The starting design was a nanobody that sat against the catalytic subunit of molybdopterin synthase from a Phycisphaerae bacterium. Its CDR3 ran along a target strand and the neighbouring helix, while CDR1 and CDR2 covered a second helix. All structures and binding effects described here were computed, and none came from a laboratory experiment.

Target sequence: MTIEPVIDVGLERRPVMLLTRAHSAGAGAECSFLGITRPEEHPEHGELICLEYEAHEPMAQQELRSIAEFAAERWSLLSVRLHHALGRVPVGQASVVIQVHSRHRAESFEACRWLIDELKSRVPIWKQECWERSSSWKSGVPLQTTPDSTDCQT

Starting nanobody: QVQLVESGGGLVQTGDSLRLSCAASGRTFSTVWMGWFRQAPGKERELVAAIRWYGDNTYYADFAKGRFTISRDNAKNMLYLRMSSLKPEDTAVYYCAALVPGKKEDDPSMYLYWGQGTQVTVSS

Modelled complex:
């Protein structure tokens, strides 16, 4: 019988960060992923200022826990930390952090990659882009006739 | 892109049932979740129910459990919400929504698309 994995999933009202503490006895590997907002320039809108993330929190939290638990079982992980930001994440800061620990390196690499892929294809977290000058909406039908990007500049 | 058109709203009495429909068109094959949100005047939009478009998972808000049923017909690209035991507090504009990955192969982000909404009014 293996020790129960430590499962730490969450949604944070701030950009996310790696935890740097030692974790569990028996770990021979850690694999970490940070999803970072890249600088971008748009011909019409100028520079990207931030990404703004939204979710239905109970639903997103449940889906985050589900994929973390599945990964922990499938790869016999010692721990899984999976956090995503809500709200504004400026250029250069992280919106998602994944940290997994396993006895051997193969499980950490495989689980970490699988987790980011599942998060991006399954967990109902969505974003809007915030540009220097008026952005295109990424929603299907905008609430206004003009883009809402000017608010992000302040 | 995905276009969403709601229908089936109207004025009903407390205790009545109503079925909302949402016709989806465009690039619907990549849809991950579809759902219904509602917004009463002066209030924030709130999730009512959601369903995996190619799967069996569903979600219901607490106020909807036992009273509302979300369903889909993938062949017709239709999403439904059957509402029963309606109450005046269910009065709102109901929006169909679709969660869809970005177009670019290397864009892993998902975006939420909305319909124009359909008014549901439940009188005492």
């Amino acid at each position: 019988m293996t020790i129960e994995p430590v499962i730490d999933v969450g949604l944070e009202r701030r950009p996310v960060m790696l935890l740097t503490r030692a974790h569990s006895a028996g770990a021979g590997a850690e694999c970490s992923f940070l999803g970072i907002t890249r600088p971008e320039e748009h011909p019409e809108h100028g520079e990207l200022i931030c990404l703004e993330y939204e979710a239905h929190e109970p639903m997103a939290q449940q889906e985050l826990r589900s994929i973390a638990e599945f990964a922990a079982e499938r790869w016999s992980l010692l721990s899984v930390r999976l956090h995503h930001a809500l709200g504004r994440v400026p250029v250069g800061q992280a919106s998602v952090v994944i940290q997994v620990h396993s006895r051997h390196r193969a499980e950490s690499f495989e689980a970490c990659r699988w987790l980011i892929d599942e998060l991006k294809s399954r967990v109902p977290i969505w974003k809007q882009e915030c540009w220097e000058r008026s952005s295109s909406w990424k929603s299907g039908v905008p609430l206004q006739t003009t883009p809402d990007s000017t608010d992000c500049q302040t | 892109q995905v276009q969403l058109v709601e229908s089936g709203g109207g004025l009903v009495q407390t205790g009545d049932s109503l079925r909302l429909s949402c016709a989806a068109s465009g690039r619907t094959f990549s849809t991950v979740w579809m759902g219904w949100f509602r917004q009463a005047p002066g209030k924030e939009r709130e999730l009512v129910a959601a369903i995996r478009w190619y799967g069996d998972n569903t979600y219901y808000a607490d106020f909807a459990k036992g009273r509302f049923t979300i369903s889909r017909d993938n062949a017709k690209n239709m999403l439904y919400l059957r509402m029963s035991s309606l109450k005046p507090e269910d009065t709102a504009v109901y929006y169909c929504a679709a969660l869809v990955p970005g177009k670019k192969e290397d864009d892993p982000s998902m975006y939420l698309y909305w319909g124009q909404g359909t008014q549901v009014t439940v009188s005492s």

Residues are numbered sequentially along each chain, without an antibody scheme. The binder's Trp33 and Tyr59 lay against target Met59, its Leu99 and Leu112 touched target Trp126, and its Met110 made a backbone hydrogen bond with target Lys127. Each candidate was built on the best design so far, called the reference, and compared with it.

The first candidate was G102S+K104D+P108L, all in CDR3. Gly102 and Lys104 had no steady contacts, and Pro108 rested on target Lys120. The combination was predicted to boost binding greatly and became the reference. Leu108 reached target Phe33, Ile116 and Leu119 as well as Lys120, while the backbones of Ser102 and Asp104 hydrogen-bonded to that lysine. Asp104 and binder Asp106 formed salt bridges with target Arg38, and binder Tyr59 gained a hydrogen bond to target His56. Hydrophobic burial and better charge matching probably both helped, though their shares could not be separated.

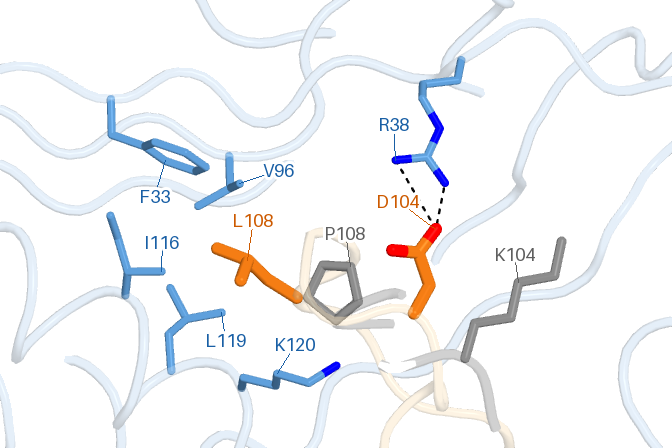
P108L and K104D near target Phe33, Arg38, Ile116 and Lys120, with the old binder laid onto the new pose, old side chains gray, new ones orange and target residues blue. Dashes in these pictures mark polar contacts in a single prediction; some don't hold up in repeat predictions, and the text doesn't count them.

V32S replaced a CDR1 valine that only grazed target Ser121. It was predicted to improve binding and was kept. Ser32 hydrogen-bonded to the backbone of Ser121, suggesting that a small hydroxyl suited this spot better than a poorly engaged hydrophobic group.

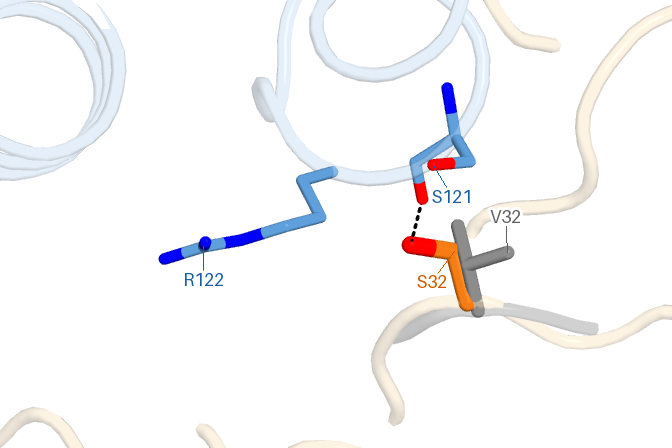
V32S beside target Ser121 and Arg122.

Next came R52D+Y111W. Arg52 in CDR2 leaned on target Arg122 despite their like charges, while Tyr111 touched target Lys127 and Lys138 and hydrogen-bonded to Glu129. The pair was predicted to impair binding and was dropped. Asp52 found no steady partner, and Trp111 touched Lys127 and Glu129 without the hydrogen bond. Binder Tyr59 also lost its bond to target His56. Removing an apparent repulsion may have gained little because the shorter aspartate did not reach the target.

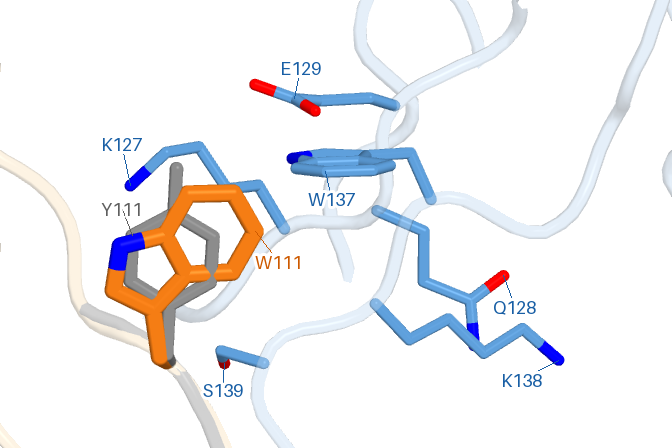
Y111W with target Lys127, Glu129 and Lys138.

L99H changed a CDR3 leucine that lay against target Pro124 and Trp126. Binding was predicted to diminish sharply, so leucine stayed. His99 retained only Trp126, and binder Tyr59 lost its contact with target Pro58 and its bond to His56. A polar ring was probably a poor match for this nonpolar surface.

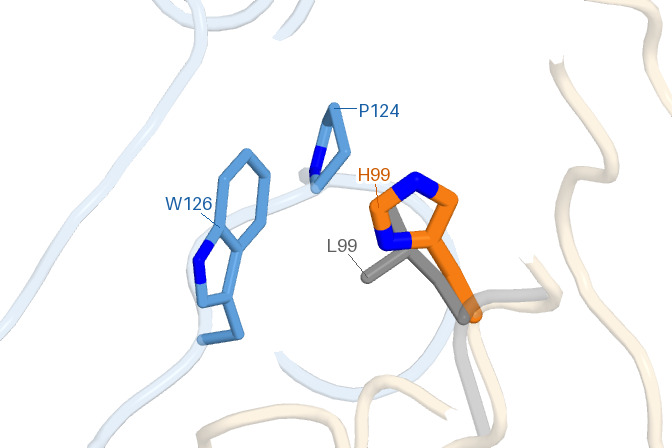
L99H next to target Pro124 and Trp126.

In CDR2, Y59I replaced a tyrosine that hydrogen-bonded to target His56 and spread across Pro58, Met59 and Gln62. This was predicted to impair binding severely and was rejected. Ile59 touched just His56 and Met59, and binder Met110 came away from target Pro124. The site seemed to need the reach of the ring and its hydroxyl.

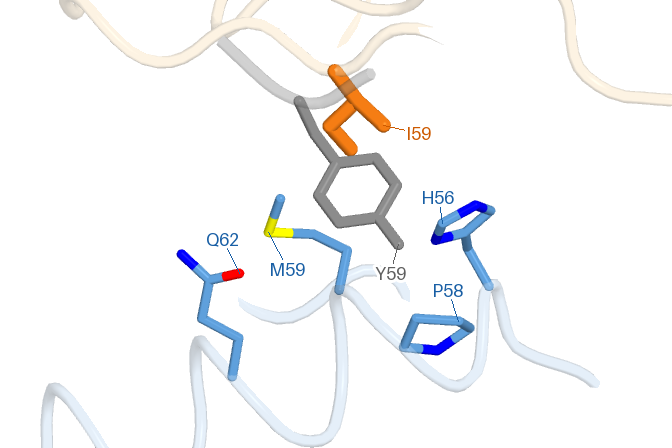
Y59I with target His56, Pro58, Met59 and Gln62.

E105Q removed the charge from a CDR3 glutamate that barely reached target Lys120. It was predicted to diminish binding and was set aside. Gln105 was equally peripheral, while binder Tyr59 again lost its His56 bond and Pro58 contact. Local contacts explained little, although longer-range attraction to the lysine may have mattered.

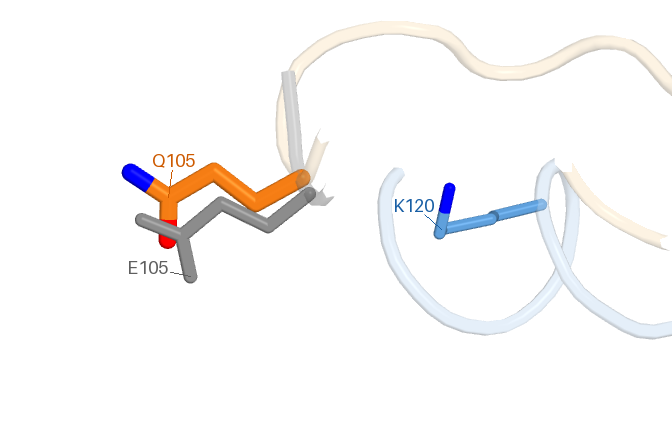
E105Q near target Lys120.

W33F+L99W+L108P altered CDR1 and CDR3 together. Trp33 touched target Met59 and Glu63 and hydrogen-bonded to the Arg122 backbone. Leu99 covered target Pro124 and Trp126, and Leu108 sat among Phe33, Val96, Ile116, Leu119 and Lys120. The set was predicted to impair binding heavily and was discarded. The binder's Phe33 could not make the hydrogen bond, Pro108 no longer reached the target's Phe33, and Trp99 kept the leucine's partners. Binder Tyr59 lost target His56 and Pro58. New polar contacts from binder Arg52 and Asn57 to target Glu63 apparently did not compensate, but no single replacement could be blamed.

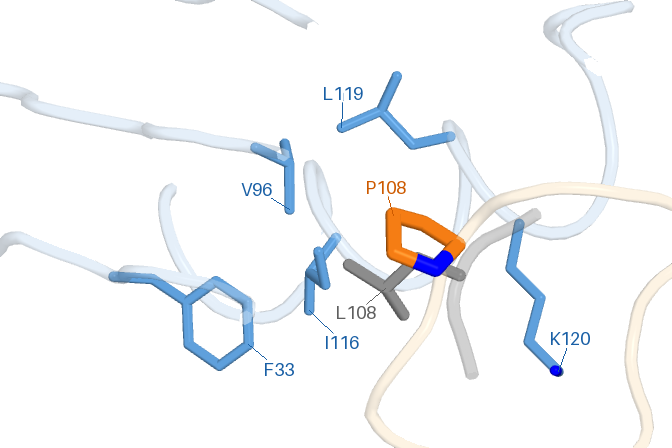
L108P among target Phe33, Val96, Ile116, Leu119 and Lys120.

E105Y put an aromatic ring in place of the glutamate skimming target Lys120. It was predicted to diminish binding greatly, and Glu105 remained. Tyr105 only brushed target Asp117 and Lys120, and the pose shifted, separating binder Arg52 from target Arg122 and binder Leu108 from Lys120. Both neutral replacements at 105 had fared worse, consistent with a role for the negative charge.

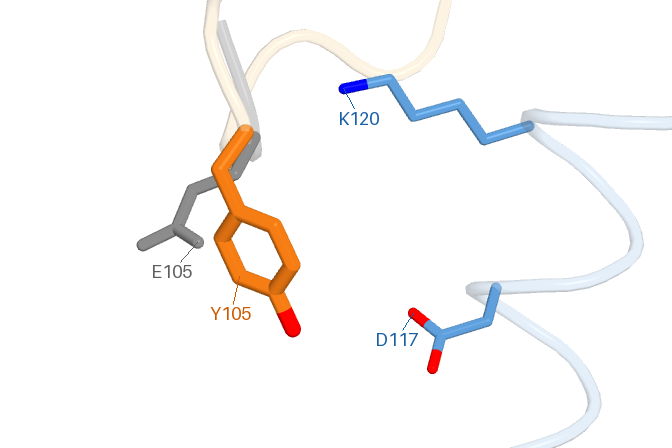
E105Y near target Asp117 and Lys120.

S32I+Y59T+Y111F replaced residues whose hydroxyl-bearing side chains were hydrogen-bonded to target Ser121, His56 and Glu129, respectively. The combination was predicted to impair binding substantially and was not adopted. All those bonds disappeared, leaving Ile32 against Ser121, Thr59 against Met59 alone and Phe111 against Lys127. This agreed with the earlier single replacements at 32 and 59, but said little about Phe111 itself.

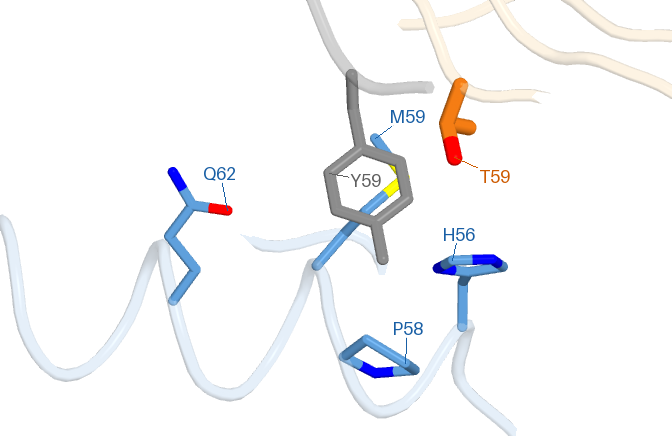
Y59T with target His56, Pro58, Met59 and Gln62.

L112I swapped a CDR3 leucine resting on target Trp126 for its isomer. This was predicted to boost binding, and it became the reference. Ile112 had the same partner, so the contacts did not explain the gain. A closer fit, or the preference of branched isoleucine for an extended backbone, could have contributed.

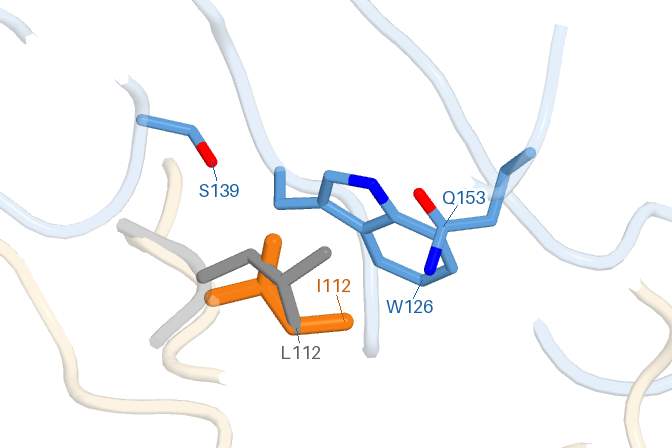
L112I with target Trp126, Ser139 and Gln153.

D107G+S109K+Y113P followed. Asp107 formed a salt bridge with target Lys127 and a backbone hydrogen bond to Lys120, Ser109 touched target Tyr53, and Tyr113 lay on target Gly140. The set was predicted to diminish binding drastically and was dropped. No reliable pose emerged, so new contacts could not be assigned. Losing an acid and adding a lysine near target Lys127 may have hurt, as may the backbone effects of glycine and proline.

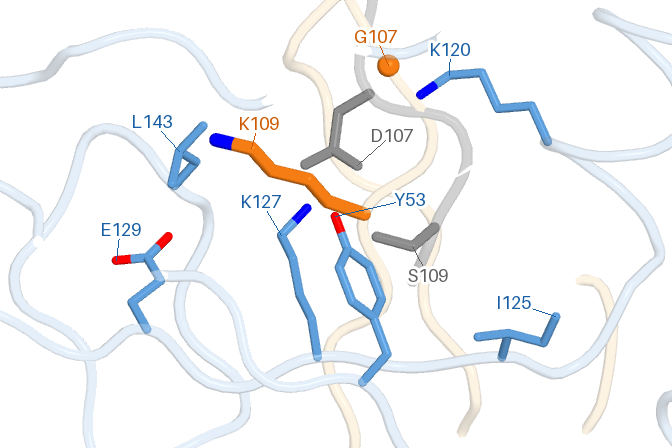
S109K and D107G laid onto the earlier design's pose, near target Tyr53, Lys120 and Lys127.

Another CDR3 candidate was M110Y+Y111F+Y113N. Met110 lay along target Arg122, Val123, Pro124 and Trp126, with backbone bonds to Ile125 and Lys127. Tyr111 touched target Lys127 and hydrogen-bonded to Glu129, and Tyr113 touched Gly140. Binding was predicted to be strongly impaired, so the reference stood. Tyr110 kept the backbone pairing and added hydrogen bonds to the target backbone at Lys120 and Ser121, but no longer lay on Arg122 or Val123. Phe111 lost the Glu129 bond, Asn113 had no steady contact, and binder Ser32 lost its bond to Ser121. The new bonds apparently did not offset these losses.

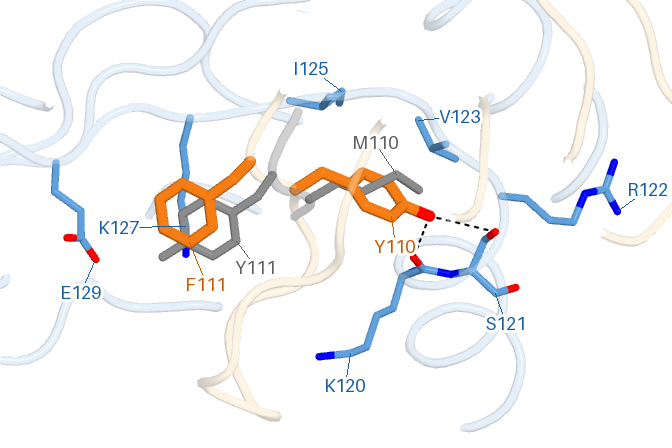
M110Y and Y111F along target Lys120, Ser121, Val123, Lys127 and Glu129.

D107E+Y111D changed the aspartate that engaged target Lys120 and Lys127, and the tyrosine that met Lys127 and Glu129. The pair was predicted to improve binding and was carried forward. Asp111 took over the salt bridge with Lys127, while the longer Glu107 hydrogen-bonded to target Tyr53, lay against Tyr53 and Lys127, and kept the backbone bond to Lys120. Binder Pro101 also reached Lys120, and the Leu108 backbone bonded to target His84. The acids plausibly divided the work between them, though neither was tried alone.

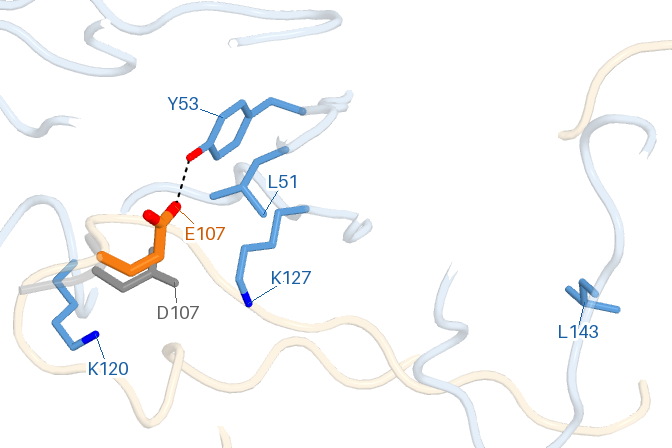
D107E with target Leu51, Tyr53, Lys120 and Lys127.

L108D placed an acid where leucine nestled among target Phe33, Val96, Ile116 and Lys120, with its backbone bonded to His84. It was predicted to impair binding and was rejected. Asp108 retained only Val96 and Ile116, and binder Glu107 stopped resting against target Tyr53. Burying a carboxylate in this largely hydrophobic pocket was the likely cost.

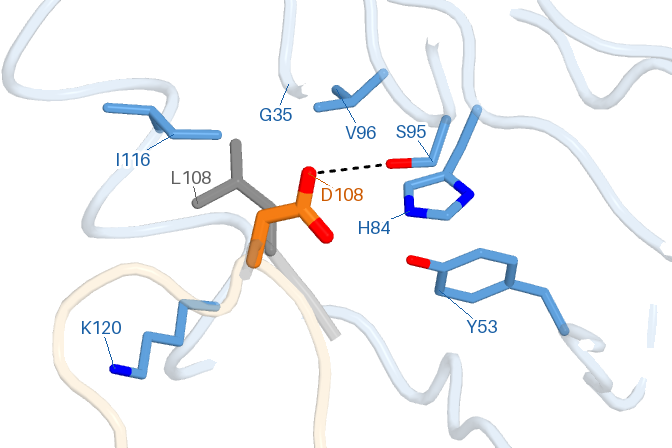
L108D among target His84, Val96, Ile116 and Lys120.

I112T replaced the isoleucine on target Trp126 with a smaller, polar residue. Binding was predicted to diminish markedly, and isoleucine was retained. Thr112 still touched Trp126, so no lost contact accounted for the result. Because threonine branches at the same carbon, branching alone seemed insufficient, and nonpolar bulk probably mattered too.

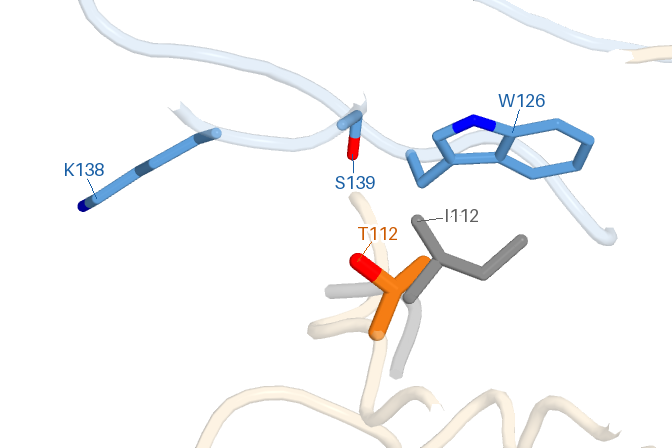
I112T with target Trp126, Lys138 and Ser139.

S109L enlarged a CDR3 serine that touched target Tyr53. This was predicted to impair binding greatly and was not kept. Leu109 touched both Tyr53 and Lys127, but binder Glu107 lost its hold on Tyr53, including the hydrogen bond. The leucine appeared to crowd out a more useful neighbour.

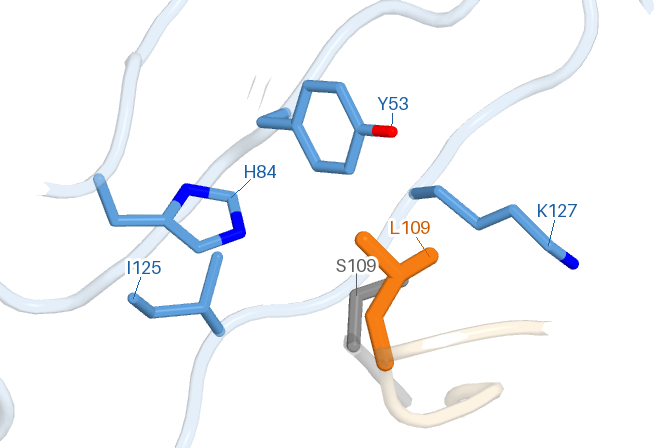
S109L with target Tyr53, His84, Ile125 and Lys127.

D104E lengthened the aspartate that formed a salt bridge with target Arg38, lay near Glu40 and bonded to Lys120 through its backbone. It was predicted to leave binding essentially unchanged, so Asp104 stayed. Glu104 preserved these interactions, and a new hydrogen bond from binder Ser102 to target Lys127 brought no evident benefit. Either acid seemed long enough.

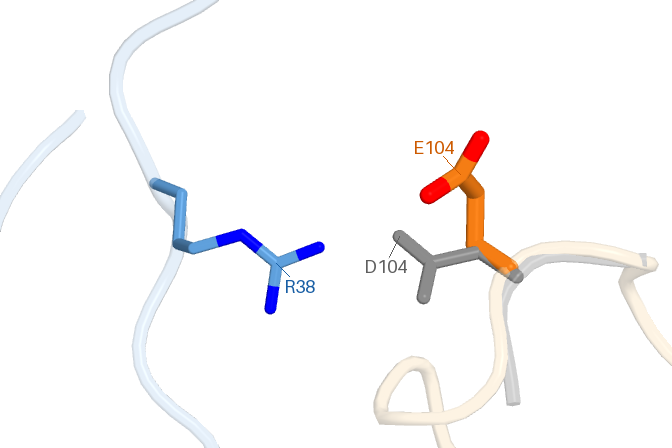
D104E beside target Arg38.

The best design overall carried V32S+G102S+K104D+D107E+L108 in place of Pro108, together with Y111D+L112I. It was predicted to bind far better than the start, with a confidently modelled interface.

Final nanobody: QVQLVESGGGLVQTGDSLRLSCAASGRTFSTSWMGWFRQAPGKERELVAAIRWYGDNTYYADFAKGRFTISRDNAKNMLYLRMSSLKPEDTAVYYCAALVPSKDEDELSMDIYWGQGTQVTVSS

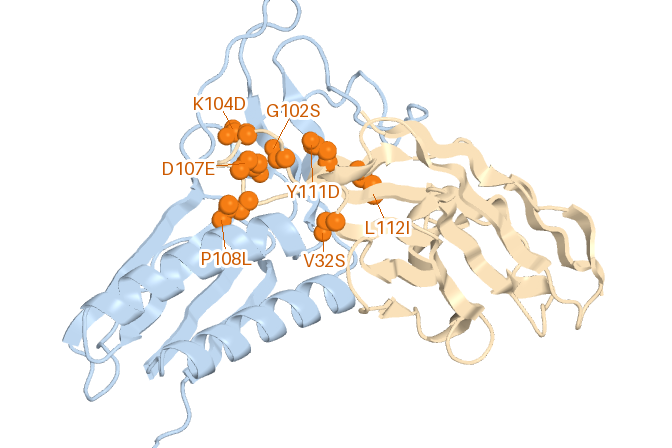
The whole final complex, with the target pale blue, the binder pale orange and the side chains that differ from the start as orange spheres.

The predictions favored a CDR3 that paired with the target strand at Ile125 and Lys127 through Met110 and was anchored by aliphatic side chains. Leu108 filled the pocket at target Phe33, Val96 and Ile116, Leu99 covered Pro124 and Trp126, and Ile112 also rested on Trp126. Around this core they favored acids: Asp or Glu at 104 for target Arg38, Glu105 near Lys120, and Glu107 together with Asp111 for Tyr53 and Lys127. Outside CDR3 they favored Ser32 for the target backbone at Ser121 and Tyr59 for the surface from His56 to Met59, with Trp33 and Arg52 retained, although those two were only changed in combinations.

The computed results argued against polar or charged residues at binder positions 99, 108 and 112, a smaller side chain at 59, a neutral one at 105 and extra bulk at 109. A new contact tended to be of little use when it came at the expense of a neighbour's.